# Design review: a nanobody against a bacterial cupin

The target is a bacterial cupin type-2 domain-containing protein.

Target sequence: MKQAINSTGTPMYLTNESEHDYRFGEYGPKYLTKGPRVHFGIVVITPGEAHPCHKHKTQEESFLVLEGECAVYVDGERVLIKQGDYLRCEPGESHLFRNESDKDFKSVFVKAPYSAEKDSVYIDWQPGQPFFKEE

Starting nanobody, numbered sequentially rather than by an antibody scheme: QVQLVESGGGMVQPGGSLRLSCAASGFTLSSYLMSWVRRAPGKGPEWVSYIFPGGGRTLYADSVKGRFTISRDNAKNTLYLQMNSLKPEDTALYYCARVNWDSPDIDYWGQGTQVTVSS

Structure prediction before any mutation:
């Protein structure tokens, strides 16, 4: 089903992830909904790939790992997350995801609250560099 | 300040080759999703290729697969596009861009370099 519910007043929204395309074909992010109160999506990161380091100005971003594992560098500190793990990054906490494994990593991601405008700020940092948090 | 400067464009006959360069300053090129984007006469921007941060995985638009190669030299902080088997439809202004990973929004563009393919 390509569209489950019209937008004119039904409080329920039903969709299937298969109705939404990943940004890079078979990997990267896809959004199941943008709004009204959160961004909710699924991300796939393939072996050796990384999402650049970034933070959100006003949004928290949380993750529930569906498949595989991924290294996450939160303000420069490495944490390994795996299937079933929940991770929440607060506004201002930078994070870089790097799939250091040999299998795909798949996770739900949620950004809250909803922002119509870009809330992310990229940080020019990579693992192995010293991390200094700006005030 | 972030700056992107493209070069290497020119006129070439169909079947020919060109290599474009993009000198980046103000940021570490390998930390970001980088792209070549082109704008043909009378058309909107069309992404051509991506090179991903870290390991440098690449992705190509179907129209250029097998003919174009994106690469980078981290020591020179420079992005490249090798264009082979050029066709008249490749005629466009080519831009180096730093692109968001989450959406196709472009953070920074260069000035562009013109590629013209004609007999």
């Amino acid at each position: 089903m390509k569209q489950a519910i019209n937008s004119t007043g039904t409080p329920m929204y039903l969709t299937n992830e298969s109705e939404h395309d990943y940004r890079f074909g078979e990997y990267g992010p896809k959004y199941l909904t943008k709004g009204p109160r959160v961004h909710f999506g699924i991300v796939v990161i393939t072996p050796g790939e990384a999402h650049p380091c970034h933070k959100h100005k006003t949004q928290e971003e949380s993750f529930l790992v569906l498949e595989g594992e991924c290294a996450v560098y939160v303000d420069g500190e490495r944490v390994l997350i795996k299937q079933g793990d929940y991770l929440r990054c607060e506004p201002g906490e930078s994070h870089l995801f790097r799939n250091e494994s040999d299998k795909d990593f798949k996770s739900v991601f949620v950004k809250a609250p909803y922002s119509a405008e870009k809330d992310s700020v990229y940080i020019d940092w990579q693992p192995g560099q010293p991390f200094f948090k700006e005030e | 300040q972030v700056q992107l400067v493209e070069s290497g464009g020119g006129m070439v006959q169909p079947g020919g080759s060109l290599r474009l360069s993009c000198a980046a300053s103000g940021f570490t090129l390998s930390s970001y999703l980088m792209s070549w984007v082109r704008r043909a006469p009378g058309k909107g921007p069309e992404w051509v290729s991506y090179i991903f941060p870290g390991g440098g995985r690449t992705l190509y638009a179907d129209s250029v697969k097998g003919r174009f190669t994106i690469s980078r030299d981290n020591a020179k902080n420079t992005l490249y596009l090798q264009m082979n088997s050029l066709k008249p439809e490749d005629t466009a202004l080519y831009y180096c861009a730093r692109v968001n990973w989450d959406s196709p929004d472009i953070d920074y563009w260069g000035q562009g370099t013109q590629v013209t393919v004609s007999s």

All structures and binding outcomes here come from computed models of the complex, not from measurements.

## The CDR1 edge and the CDR2 aromatic patch

Candidate 1 combines Ser30→Tyr and Phe52→Val. Ser30 hydrogen-bonds to target Gln126 through both backbone and side chain, while Phe52 rests against target Phe24 and Tyr27. The pair is predicted to bind worse than the starting design and is dropped. Tyr30 only grazes Gln126, and Val52 trades Phe24 for target Glu49. CDR2 gains backbone hydrogen bonds to Glu49, but binder Tyr32 loses target Asp124. The lost aromatic packing and CDR1 bonds probably outweigh the gains.

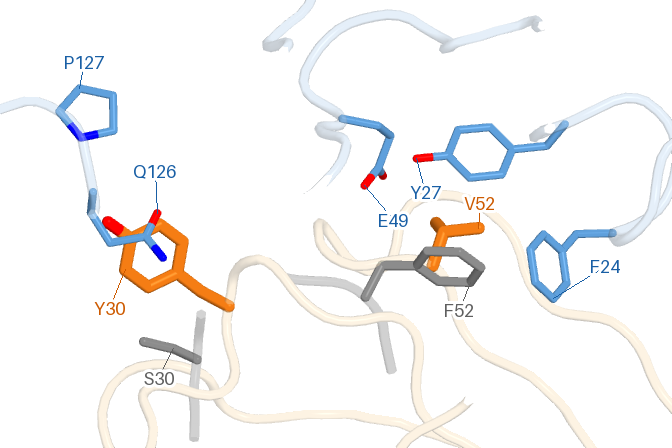
Phe52→Val and Ser30→Tyr near target Phe24, Tyr27, Glu49 and Gln126, with old side chains gray, new ones orange and target residues blue. These views use one predicted model apiece and draw its polar contacts as dashes; the description keeps to bonds found in a majority of the models.

Candidate 2 makes Phe27→Asn and Thr28→Lys in CDR1. Phe27 just brushes target Asp124, to which Thr28 hydrogen-bonds through backbone and side chain. The change is predicted to be neutral, and the starting design stays. Asn27 remains peripheral, and Lys28 keeps only the backbone bond, suggesting that the threonine hydroxyl is dispensable.

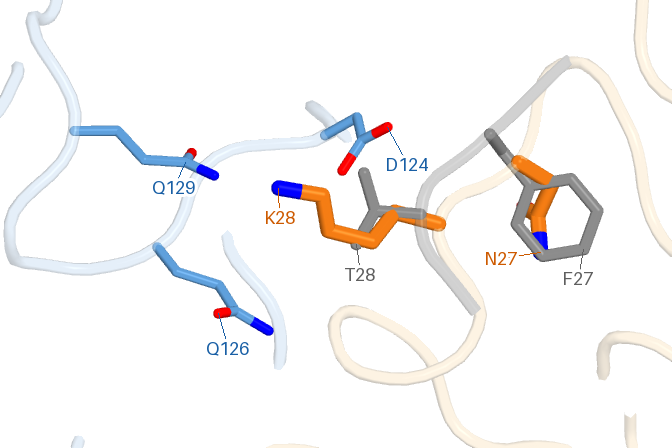
Thr28→Lys and Phe27→Asn with target Asp124, Gln126 and Gln129.

Candidate 3 introduces Phe52→Tyr and Arg57→Tyr in CDR2. Phe52 lies against target Phe24 and Tyr27; Arg57 also leans on Tyr27 and hydrogen-bonds to it and to target Thr46. The candidate underperforms in silico and is set aside. The nanobody docks differently, with Tyr52 on target Phe24 and Pro52, and Tyr57 scarcely reaching target Ala50. Neither holds Tyr27, which may contribute, though the shift obscures the cause.

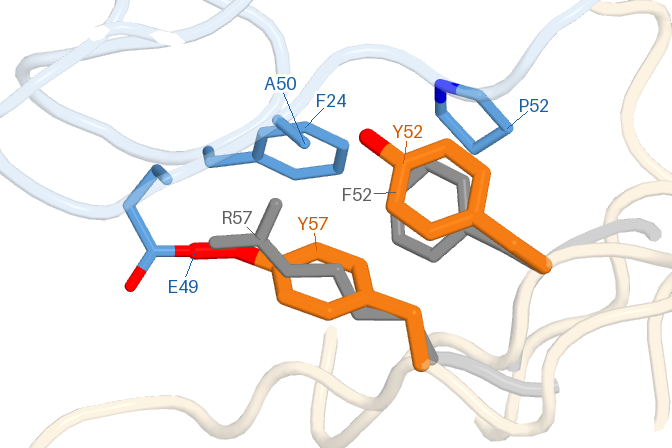
Arg57→Tyr and Phe52→Tyr near target Phe24, Glu49, Ala50 and Pro52, with the old binder laid onto the new pose.

## The pocket around CDR3

Candidate 4 pairs Phe52→Ile, at the contact with target Phe24 and Tyr27, with Trp101→Arg. Trp101 sits among target Phe24, Gly28, Pro29, Val43, His51 and Pro52, and its backbone hydrogen-bonds to target Arg23 and Tyr122. The pair is predicted to be severely damaging and is discarded. No reliable docking emerges, so new contacts cannot be assigned. A flexible, charged arginine is probably a poor substitute for a broad indole in this largely nonpolar pocket.

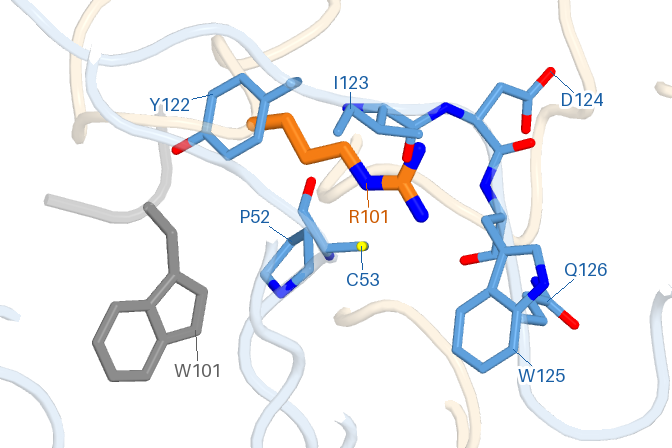
Trp101→Arg laid onto the earlier design's pose, near target Pro52, Cys53, Tyr122 and Asp124.

Candidate 5 carries Trp101→Leu and Asp102→Thr, replacing the pocket tryptophan and a neighbor that hydrogen-bonds to target His51. It is predicted to bind far worse than the starting design and is not kept. Again the model cannot place the nanobody with confidence. Leucine is nonpolar but smaller, so hydrophobicity alone may not suffice, although the loss of Asp102 could also matter.

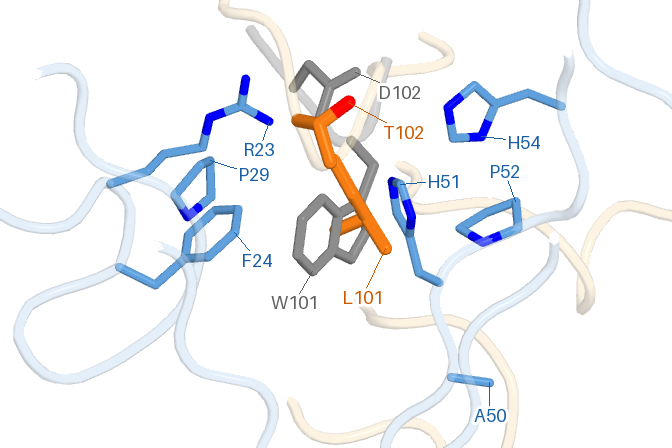
Trp101→Leu and Asp102→Thr with target Arg23, Phe24, Pro29, His51 and Pro52.

Candidate 6 makes Tyr50→Gln and Trp101→Gln, at two positions whose rings both touch target Phe24. It is strongly disfavored by the calculation, leaving the starting design in place. Its binding mode is likewise unresolved. Each Trp101 replacement comes with a second mutation, but their shared result points to the tryptophan as an anchor.

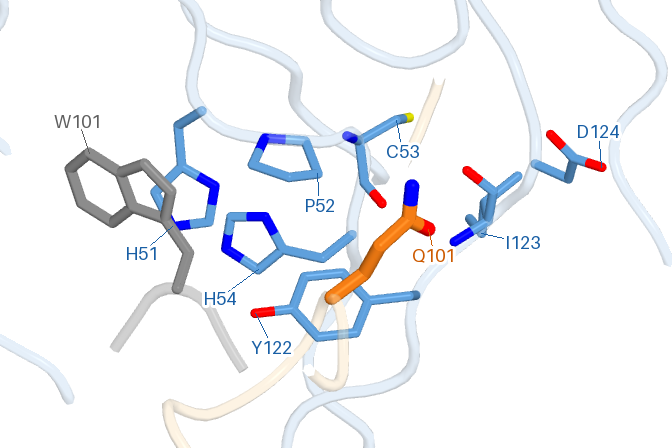
Trp101→Gln laid onto the earlier design's pose, near target His51, Pro52, His54 and Tyr122.

## The Glu49 strand and the target's basic residues

Candidate 7 brings Pro53→Ile and Arg57→Gln to CDR2. Pro53 touches target Pro52, while Arg57 hydrogen-bonds to target Tyr27 and Thr46. The pair is predicted to bind better and becomes the best design so far. Ile53 covers target Ala50 as well as Pro52, and Gln57 lies against target Glu49, making a backbone hydrogen bond to it. Binder Tyr50 also gains a bond to target Arg23, and Trp101 reaches target Ile45. A closer fit along the strand plausibly more than repays the arginine's lost bonds.

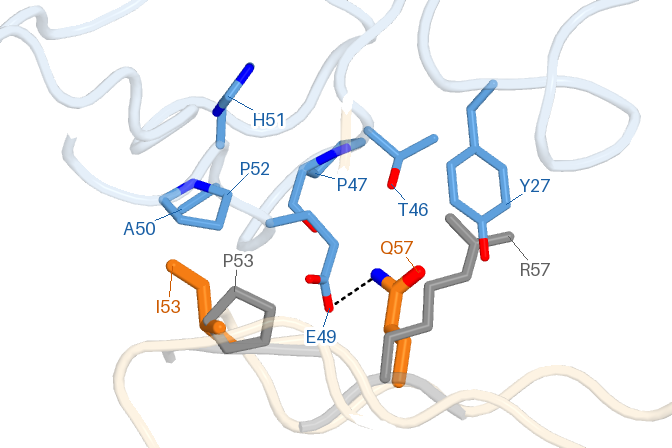
Arg57→Gln and Pro53→Ile with target Tyr27, Thr46, Glu49, Ala50 and Pro52.

Candidate 8 adds Tyr50→His and Asp107→Tyr. Tyr50 bonds to target Arg23 and touches Phe24, and Asp107 in CDR3 forms a salt bridge with target Lys118. The mutations are predicted to be deleterious and are dropped. His50 keeps Phe24 but loses Arg23, and Tyr107 finds no stable partner. Binder Trp101 and Asp102 also lose target Ile45 and His51, respectively. Releasing both basic residues is a likely cost.

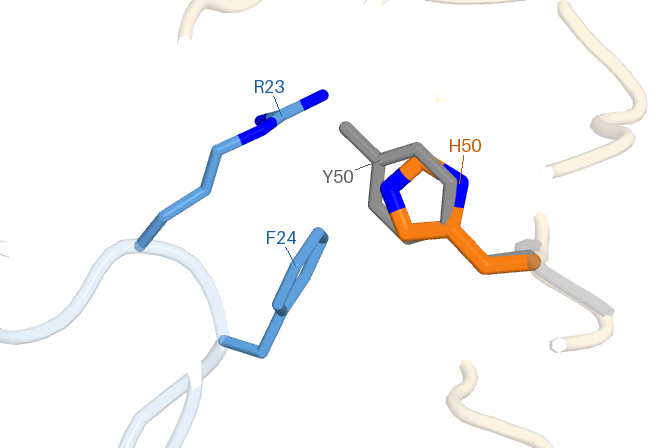
Tyr50→His with target Arg23 and Phe24.

## The Asp124 loop and the tip of CDR2

Candidate 9 makes Ser31→Asn and Asn100→Asp. In the best design so far, Ser31 hydrogen-bonds to target Asp124, and the Asn100 backbone to target Arg23. The candidate outperforms that design in silico, and both mutations are carried forward. Asn31 bonds to target Asp124, Gln126 and Gln129 and nestles against Trp125. Asp100 keeps the backbone bond, adding a salt bridge to target Lys118 and a hydrogen bond to Tyr122. This richer polar network probably offsets contacts lost by binder Thr28, Trp101 and Asp102, though neither mutation can be credited alone.

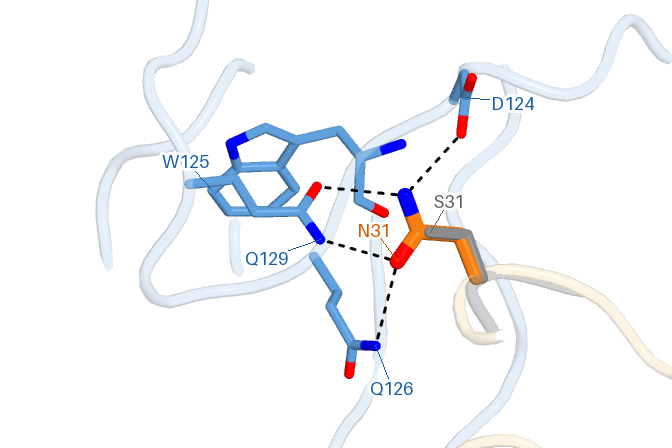
Ser31→Asn with target Asp124, Trp125, Gln126 and Gln129.

Candidate 10 changes the CDR2 tip with Gly54→Ile and Gly55→Ser. These glycines make backbone hydrogen bonds to target Glu49 and Gly48, respectively. The pair is disfavored by the calculation and is not retained. Ile54 exchanges its bond for contact with target Ala50 and Arg98, while Ser55 keeps Gly48 and adds a bond to Glu49. The contacts do not readily explain the decline; strain in the turn is one possibility.

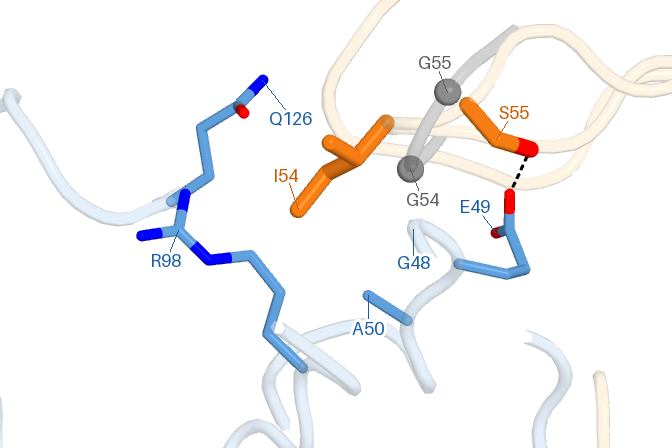
Gly54→Ile and Gly55→Ser with target Gly48, Glu49, Ala50 and Arg98.

Candidate 11 combines Ile53→Arg and Gly54→Asn. Ile53 covers target Ala50 and Pro52, and the Gly54 backbone bonds to target Glu49. It is predicted to bind far worse than the best design so far and is discarded. Arg53 forms a salt bridge with Glu49 but leaves Pro52, and Asn54 makes no lasting contact. Binder Thr28, Ser30 and Asn31 each lose a bond to target Asp124 or Gln126, so the new charge pair may come at the expense of CDR1's fit.

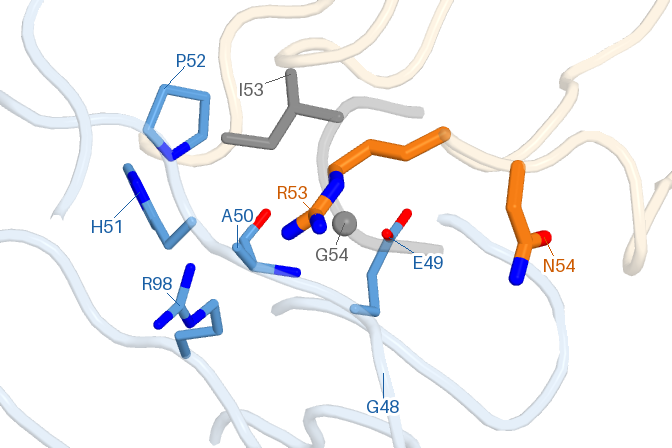
Ile53→Arg and Gly54→Asn with target Gly48, Glu49, Ala50 and Pro52.

Candidate 12 pairs Asn31→Trp with the reversion Ile53→Pro. Asn31 bonds to target Asp124, Gln126 and Gln129, while Ile53 spans target Ala50 and Pro52. The combination is predicted to be deleterious and is dropped. Trp31 merely rests on Gln126, Pro53 gives up Ala50, and binder Ser30 loses its backbone bond to Gln126. Undoing earlier gains in both loops is the likely explanation.

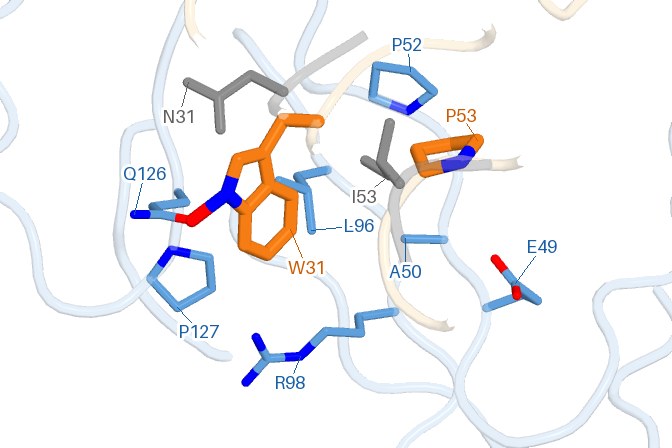
Asn31→Trp and Ile53→Pro with target Ala50, Pro52, Gln126 and Pro127.

Candidate 13 makes Asn31→Tyr, within the same polar network, and Pro104→Met, at a CDR3 position that hardly reaches target Arg23. It underperforms by a wide margin in silico and is not kept. The new tyrosine lies along the target loop but hydrogen-bonds only to Gln129, and Met104 contacts target Arg23 and Phe24. Some bonds form elsewhere, yet binder Ser30, Gly55 and Asp100 lose their backbone bonds to the target. The added bulk may unseat the loops.

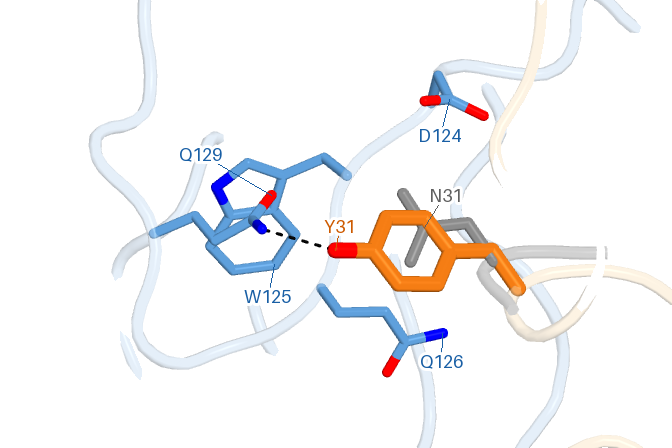
Asn31→Tyr with target Asp124, Trp125, Gln126 and Gln129.

Candidate 14 introduces Tyr32→Phe and Gly54→Trp. Tyr32 lies against target Tyr122 and Asp124, bonding to the latter's backbone, while Gly54 makes its backbone bond to target Glu49. The pair is predicted to be advantageous and becomes the best design so far. Phe32 keeps the packing without the bond, and Trp54 spreads across target Gly48, Arg98, Asn99 and Glu100. Binder Asp102 gains target Tyr31 and Thr28 regains its side-chain bond, although the Gly55 bond and Asp100 salt bridge disappear. A broad, flat ring may cover enough surface to repay losing glycine where isoleucine and asparagine do not, but the differing partner mutations leave this uncertain.

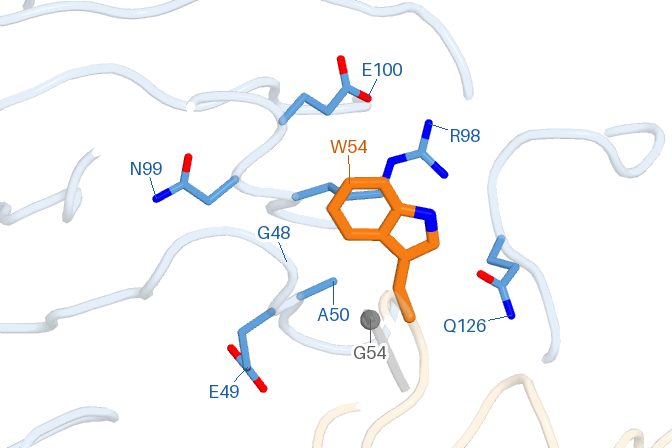
Gly54→Trp with target Gly48, Arg98, Asn99 and Glu100.

## Around target Arg23

Candidate 15 carries Tyr50→Leu and Ser103→Arg. Tyr50 touches target Phe24 and hydrogen-bonds to target Arg23, which the Ser103 backbone also engages. The mutations are predicted to be tolerated, with no clear gain, and are not adopted. Leu50 retains only Phe24, while Arg103 keeps the backbone bond. The binder's Gly55 bond and Asp100 salt bridge return, perhaps balancing the lost hydroxyl.

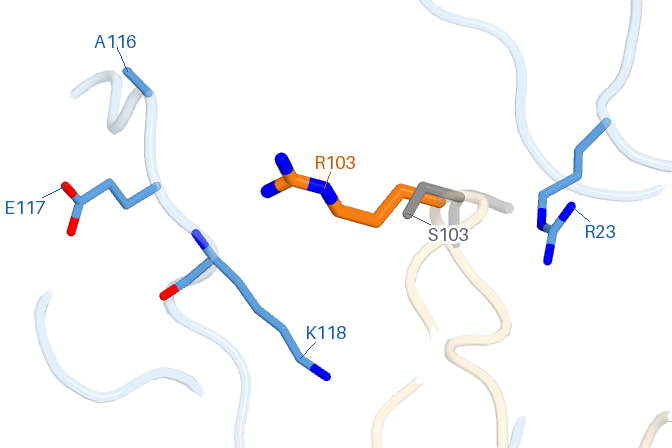
Ser103→Arg with target Arg23, Ala116, Glu117 and Lys118.

## The whole interface

Candidate 14 is the best design overall, carrying Ser31→Asn, Tyr32→Phe, Pro53→Ile, Gly54→Trp, Arg57→Gln and Asn100→Asp. It is predicted to bind far better than the starting nanobody, with a confidently modelled interface.

Final sequence: QVQLVESGGGMVQPGGSLRLSCAASGFTLSNFLMSWVRRAPGKGPEWVSYIFIWGGQTLYADSVKGRFTISRDNAKNTLYLQMNSLKPEDTALYYCARVDWDSPDIDYWGQGTQVTVSS

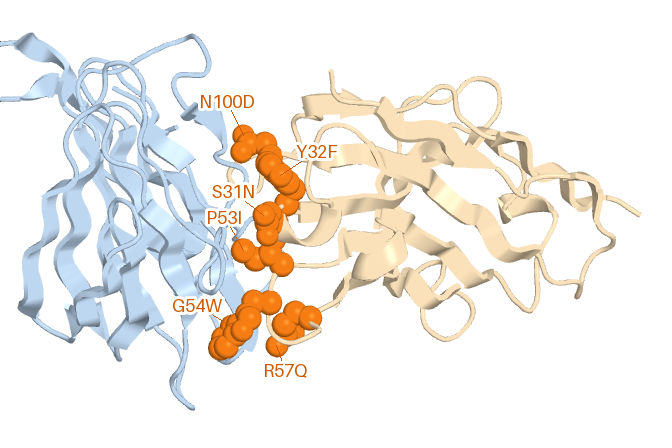
The final complex, with the target pale blue, the binder pale orange and side chains that differ from the start as orange spheres.

Above all, the predictions favor keeping binder Trp101 in the pocket lined by target Phe24, Pro29, Val43 and Pro52. Binder Leu33, Tyr50, Phe52 and Leu59 supply further hydrophobic cover for Phe24, with leucine a possible alternative at 50. Acidic side chains at CDR3 positions 100, 102 and 107 suit the nearby target tyrosines and lysines: in the final model, Asp100 meets Tyr122, Asp102 meets Tyr31 and Lys111, and Asp107 meets Lys118.

In CDR1, the calculations favor a compact hydrogen-bonding asparagine at 31, an aromatic ring at 32, and intact backbone bonds from 28 and 30 to target Asp124 and Gln126. In CDR2, they favor nonpolar isoleucine at 53, broad tryptophan at 54 and neutral glutamine at 57. All these preferences are inferred from paired mutations.

The predictions argue against replacing Trp101 or Phe52, putting large aromatics at binder position 31, and gaining a local contact at the cost of backbone hydrogen bonds across the interface.